Researcher: The target is a LON peptidase substrate-binding domain-containing protein from Nitrobacteraceae.

Target sequence: MPINAEYRGPGDLPEVIPVFPLPGALLLPRGQMPLNIFEPRYLSLVDDSLRDGHRLIGMIQPDFSHSRDEAKPALFRVGCVGRITQLAEAGDGRYILELTGISRFKVIEELTVLTAYRQCKVDYFPYLDDFTARK

Starting minibinder: GDAAYARFYSFMAYSRNPAENLKWQLKSAREYAEELDDEKDRAKLQKLIEGLQEIIAFAEMSPEERRQNEPDMEPAARKFQDYIEFLQRLFFR

Modeller: Every structure and binding outcome here is computed, not measured.

Researcher: The first candidate makes the binder replacements F11→Y, W24→V, Y32→M and F91→W. The old residues touch target G24/A25, Q32/P34, L28/P29 and L28/R104, respectively. Which way does predicted affinity move?

Modeller: It stays about level, so the starting design remains the incumbent. M32 keeps target L28 but cannot make tyrosine's hydrogen bond to the P29 backbone. W91 trades L28 for packing on R104. The changes may be tolerated or may offset each other.

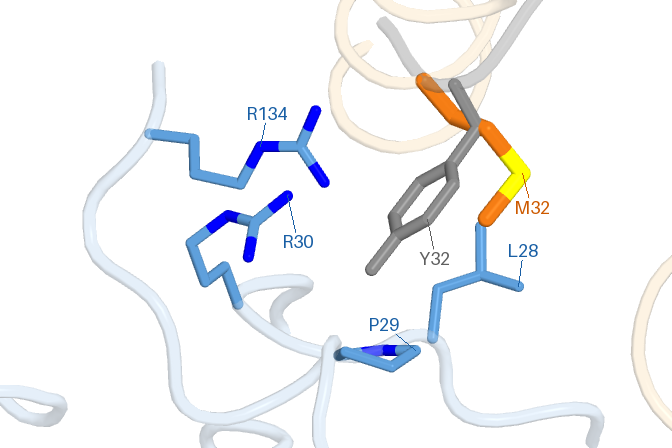
Y32→M near target L28 and P29, with the old side chain gray, the new one orange and target residues blue. Each close-up shows one of several predicted models, with close polar atoms joined by dashes; the text follows the consensus of the predictions, so the two can differ.

Researcher: Next come S28→N and F92→I. Binder S28 grazes target L28 and G31, while F92 packs against L26, L28, V78, G79 and R104. Does this reduce predicted affinity?

Modeller: No, it is essentially unchanged, and the incumbent stays. I92 packs only on target V78, but its backbone bonds to Y127. N28 hydrogen-bonds to the target's Q32 backbone, which may help compensate for the missing ring.

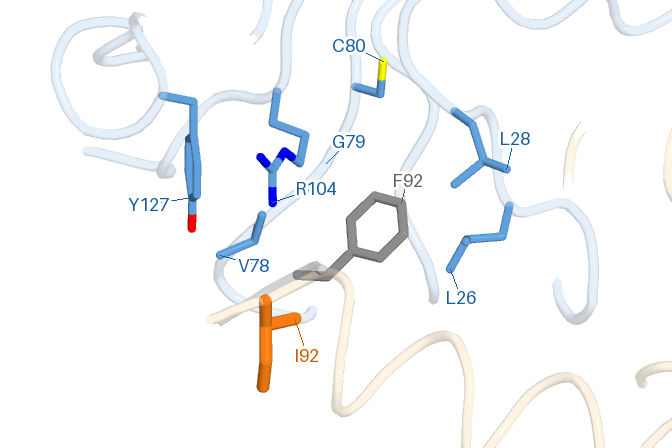
F92→I amid target L26, L28, V78 and Y127.

Researcher: Binder N21 hydrogen-bonds to the target's P34 backbone, and F92 covers the patch around L26 and V78. With N21→L and F92→V, does the modelled binder attach better?

Modeller: No, about as before, so neither is kept. L21 exchanges the bond for nonpolar contact with target M33 and P34. V92 behaves like isoleucine, while binder F91 picks up target L26 and V78, perhaps covering for it.

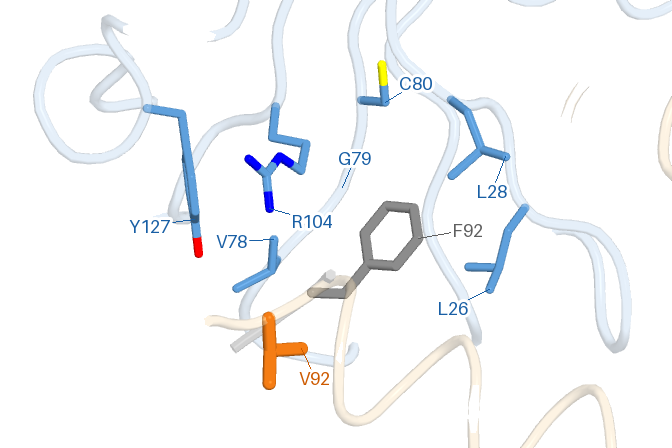
F92→V beside target L26, V78 and Y127.

Researcher: Binder Y14, in the first helix, packs on target F20, L22, F38 and E39 and hydrogen-bonds to E39. Is the Y14→N candidate a stronger predicted binder than the incumbent?

Modeller: Yes, far stronger, and it becomes the incumbent. N14 only brushes target L22 and F38, but binder A6 now reaches target F64, and R7 bonds to Q61 and the P62 backbone. Despite its contacts, the bulky tyrosine may have kept this helix from settling.

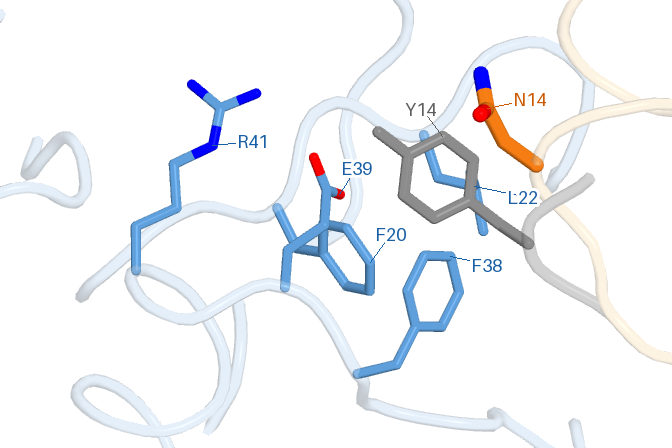
Y14→N near target F20, L22, F38 and E39.

Researcher: Binder W24 lies against target Q32 and P34, and I84 against G24 and L26. Where does predicted affinity go with W24→L and I84→V?

Modeller: Upward, and both carry forward. L24 keeps target P34, and V84 retains isoleucine's partners. Binder A13 gains a backbone bond to target N36 and packs on F38. Smaller nonpolar side chains may allow closer seating, though neither replacement can be credited alone.

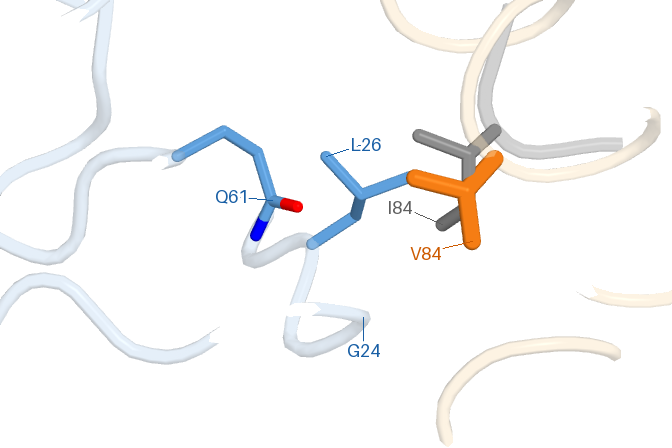
I84→V beside target G24 and L26.

Researcher: Now F11→L, R16→H, N21→R and F92→M. Binder F11 touches target G24/A25, R16 and N21 both bond to the P34 backbone, and F92 spans L26 to V78. Do these lower predicted affinity?

Modeller: Yes, they do, and the incumbent stands. L11 has no stable contact, H16 merely skims target N36, and R21 loses the backbone bond. M92 shifts to target R77 and V78. Loosening several anchors together is the likely cost.

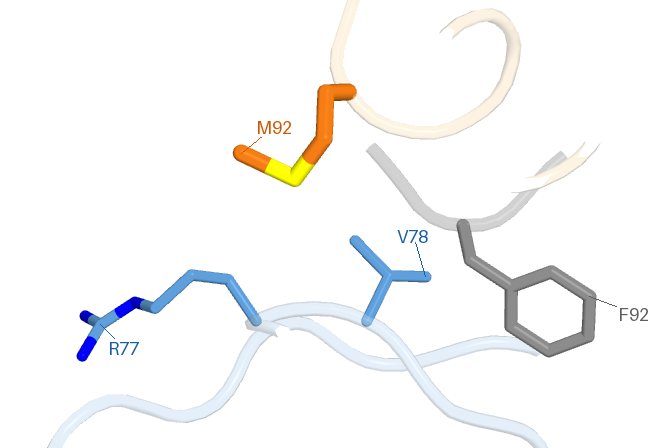
F92→M near target R77 and V78, with the old binder superimposed on the new pose.

Researcher: Consider R7→N, F11→Y, R16→A and F91→Y. The old residues contact target P23/F64, G24/A25, P34/I96 and L28/R104, respectively. Is attachment predicted to improve?

Modeller: Yes, and this is the new incumbent. N7 keeps target P23, and Y11 keeps G24 and A25. A16 preserves the backbone bond to target P34 and adds L35 packing. Y91 adds packing on P29 and R104, plus a further hydrogen bond to R104. A compact loop residue and a polar-tipped ring plausibly suit these sites, but their contributions are inseparable.

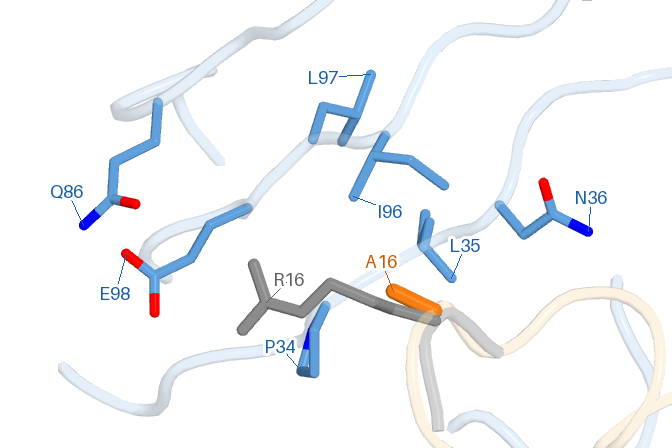
R16→A beside target P34, L35 and I96.

Researcher: Binder F92 still rests on target L26, L28, V78, G79 and R104. Is F92→K alone predicted to bind more strongly?

Modeller: No, more weakly, so phenylalanine stays. K92 packs only on target V78 and bonds through its backbone to Y127, while binder Y91 loses a bond to R104. Isoleucine and valine shed similar packing in candidates that held level, so lysine's charge, on a greasy patch near an arginine, may be the problem.

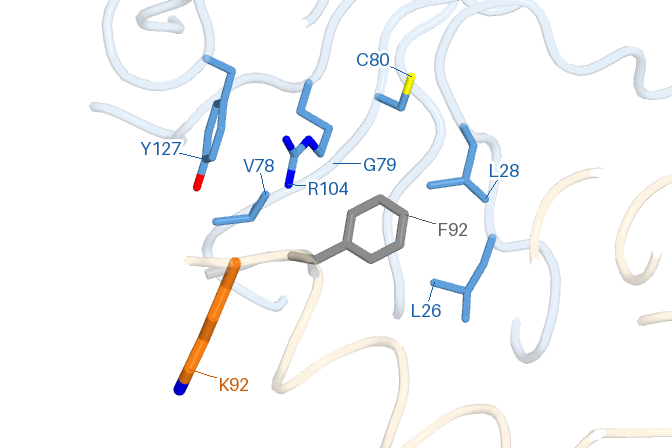
F92→K amid target L26, V78, R104 and Y127.

Researcher: Neither G1 nor E31 of the binder touches the target consistently. How does predicted affinity respond to G1→A and E31→F?

Modeller: It falls sharply, and both are dropped. A1 stays out of contact, and F31 packs on target R134. Farther away, binder A16 loses its backbone bond to target P34, and N14 leaves F20. The new contact may favor a shifted pose, but it doesn't readily explain so large a loss.

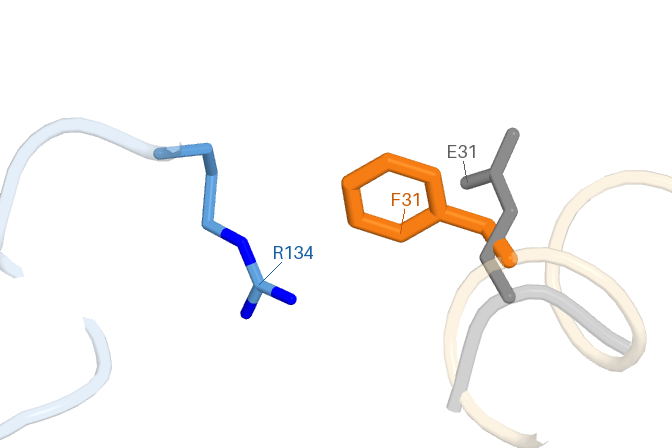
E31→F beside target R134.

Researcher: Take D2→Y, Y11→E, S28→H and V84→Y. Binder D2 has no regular partner, Y11 touches target G24/A25, S28 touches L28, and V84 touches G24/L26. Does computed affinity decrease?

Modeller: Yes, greatly, and the incumbent holds. The complex has no reliable predicted arrangement, so new contacts can't be assigned. Charge at binder position 11 or bulk at 84 could disturb the fit around target G24, but that is conjecture.

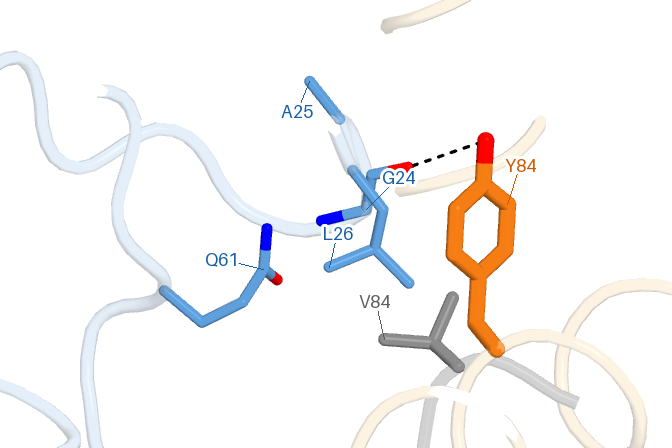
V84→Y with target G24, A25 and L26.

Researcher: Binder N14 now packs on target F20, L22 and F38, with a backbone bond to N36. L24 touches Q32 and P34. After N14→H and L24→N, is modelled attachment better?

Modeller: No, much the same, leaving the incumbent in place. H14 retains those contacts and adds a hydrogen bond to target E39, so a modest polar ring seems to fit. N24 swaps packing for a bond to the Q32 backbone. Binder E20 also approaches target E98, and those like charges may offset any gain.

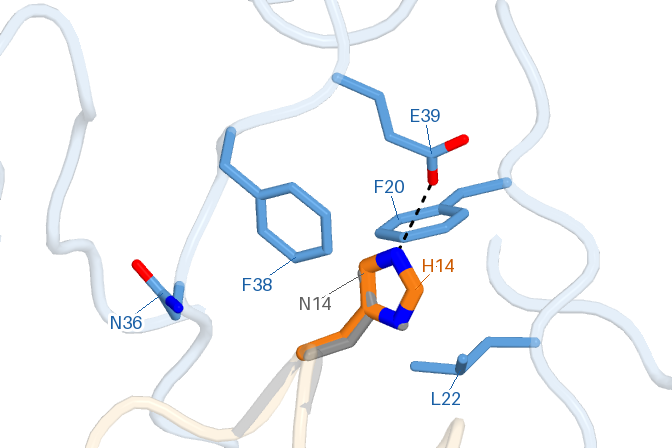
N14→H among target F20, L22, N36, F38 and E39.

Researcher: Binder N7 sits on target P23, and Y11 on G24 and A25. Does the candidate with N7→G and Y11→K outdo the incumbent in predicted strength?

Modeller: No, it is far weaker and is set aside. Both new residues make only glancing contact, and the backbone bonds from binder A13 and A16 to target N36 and P34 disappear. Glycine can destabilize a helix, and lysine lacks a flat face to lay against the target loop, so either could contribute.

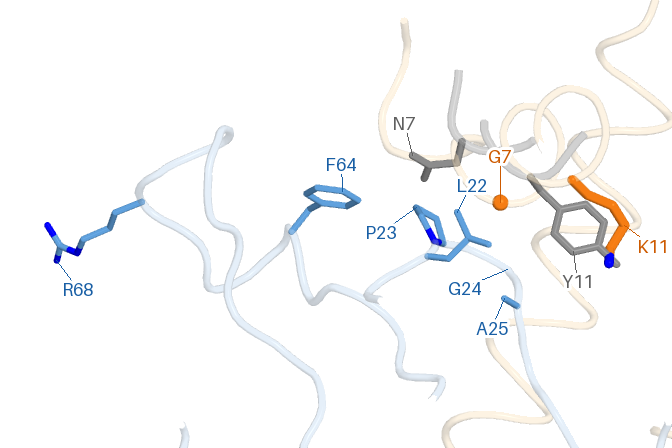
N7→G and Y11→K near target P23, G24 and A25.

Researcher: Binder S10 lightly touches target L22 and P23, while E31 has no steady partner. Which way do S10→N and E31→F send predicted affinity?

Modeller: Steeply downward, so the incumbent remains. N10 adds little contact, and F31 again meets target R134. Binder Q25 loses its hold on target G24 and L26, and N14 again leaves F20. Sharing a large loss with the earlier candidate makes E31→F suspect, though it never appears alone.

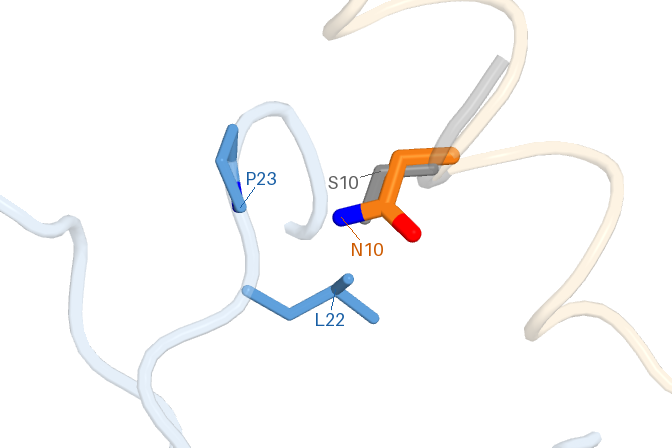
S10→N near target L22 and P23.

Researcher: Next are N14→L, N21→I, A29→Y and Q88→N. Binder N14 sits by target F20/L22/F38, and A29 grazes L28. N21 and Q88 bond to the backbones of P34 and V78, respectively. Is predicted affinity reduced?

Modeller: Yes, substantially, and none is kept. L14 retains only target L22, I21 only packs on P34, and the shorter N88 reaches only F76. Y29 bonds to the target's L26 backbone and packs on L28, apparently too little to repay the lost hydrogen bonds, including those at binder A13 and A16.

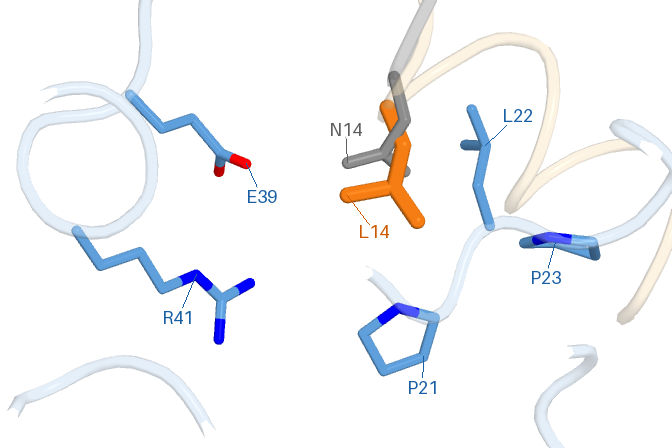
N14→L near target L22, P23 and E39, with the old binder overlaid on the new pose.

Researcher: Binder A29, in the second helix, just reaches target L28, and the backbone of terminal R93 bonds to Y127. Do A29→P and R93→P improve predicted attachment?

Modeller: No, it is much poorer, and the incumbent stays. Binder P29 packs on target L28, but P93 loses the Y127 bond and only skirts V78. The backbone bonds to target P34 and N36 vanish too. Proline has no backbone NH to donate and probably distorts the helix.

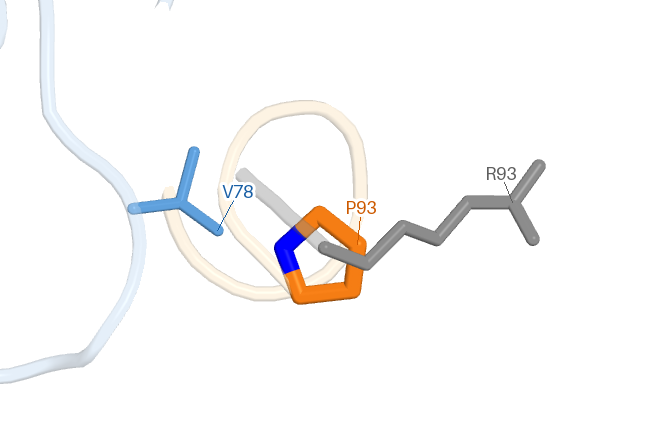
R93→P near target V78.

Researcher: What about N7→Q, S10→F, A16→G and Q25→V? Binder N7 and S10 lie by target P23, A16 holds P34/L35/I96, and Q25 bonds to the G24 backbone and packs on L26. Is this a stronger predicted binder?

Modeller: No, far weaker, so it is not adopted. Q7 keeps target P23, but F10, G16 and V25 scarcely engage. Glycine removes alanine's methyl group and may loosen the binder loop, while valine cannot make glutamine's side-chain hydrogen bond.

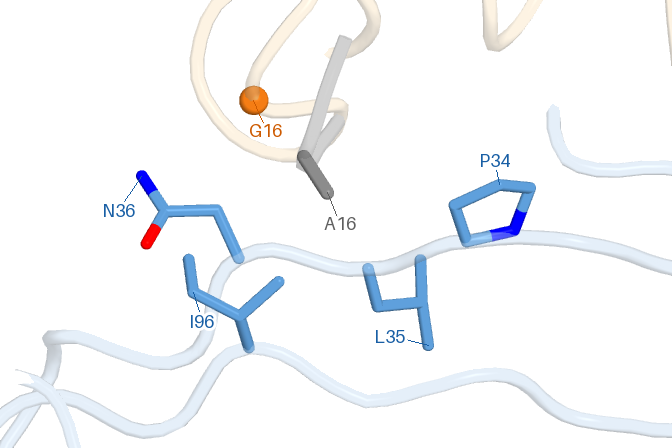
A16→G near target P34, L35, N36 and I96.

Researcher: Which design is best overall?

Modeller: The one carrying R7→N, F11→Y, Y14→N, R16→A, W24→L, I84→V and F91→Y. It has a confidently modelled interface and is predicted to bind far better than the start.

Its sequence: GDAAYANFYSYMANSANPAENLKLQLKSAREYAEELDDEKDRAKLQKLIEGLQEIIAFAEMSPEERRQNEPDMEPAARKFQDYVEFLQRLYFR

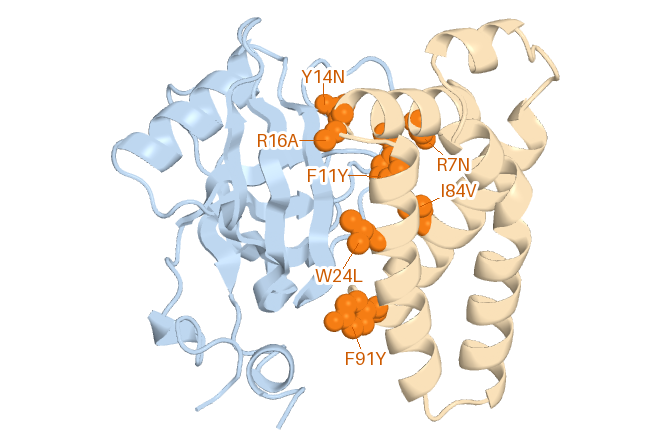
The whole final complex, with the target pale blue, the binder pale orange and side chains that differ from the start as orange spheres.

Researcher: What does this target want from a binder?

Modeller: The predictions favor a close approach to the target strand around P34 and N36, with backbone bonds from binder positions 13, 14 and 16. The clearest evidence is for asparagine over tyrosine at 14, with histidine apparently tolerated. Alanine at 16 and leucine at 24 fit alongside.

Against the target loop from P23 to P29, they favor an aromatic at binder position 11, a small nonpolar residue at 84, and glutamine at 25 to bond with the backbone. Near target V78 and R104, they favor glutamine at binder position 88, tyrosine at 91 and a hydrophobic residue such as phenylalanine at 92.

Avoid lysine at binder position 92. Evidence from combined replacements also argues against charge at 11, phenylalanine at 31, glycine at 7 or 16, and proline at 29 or 93.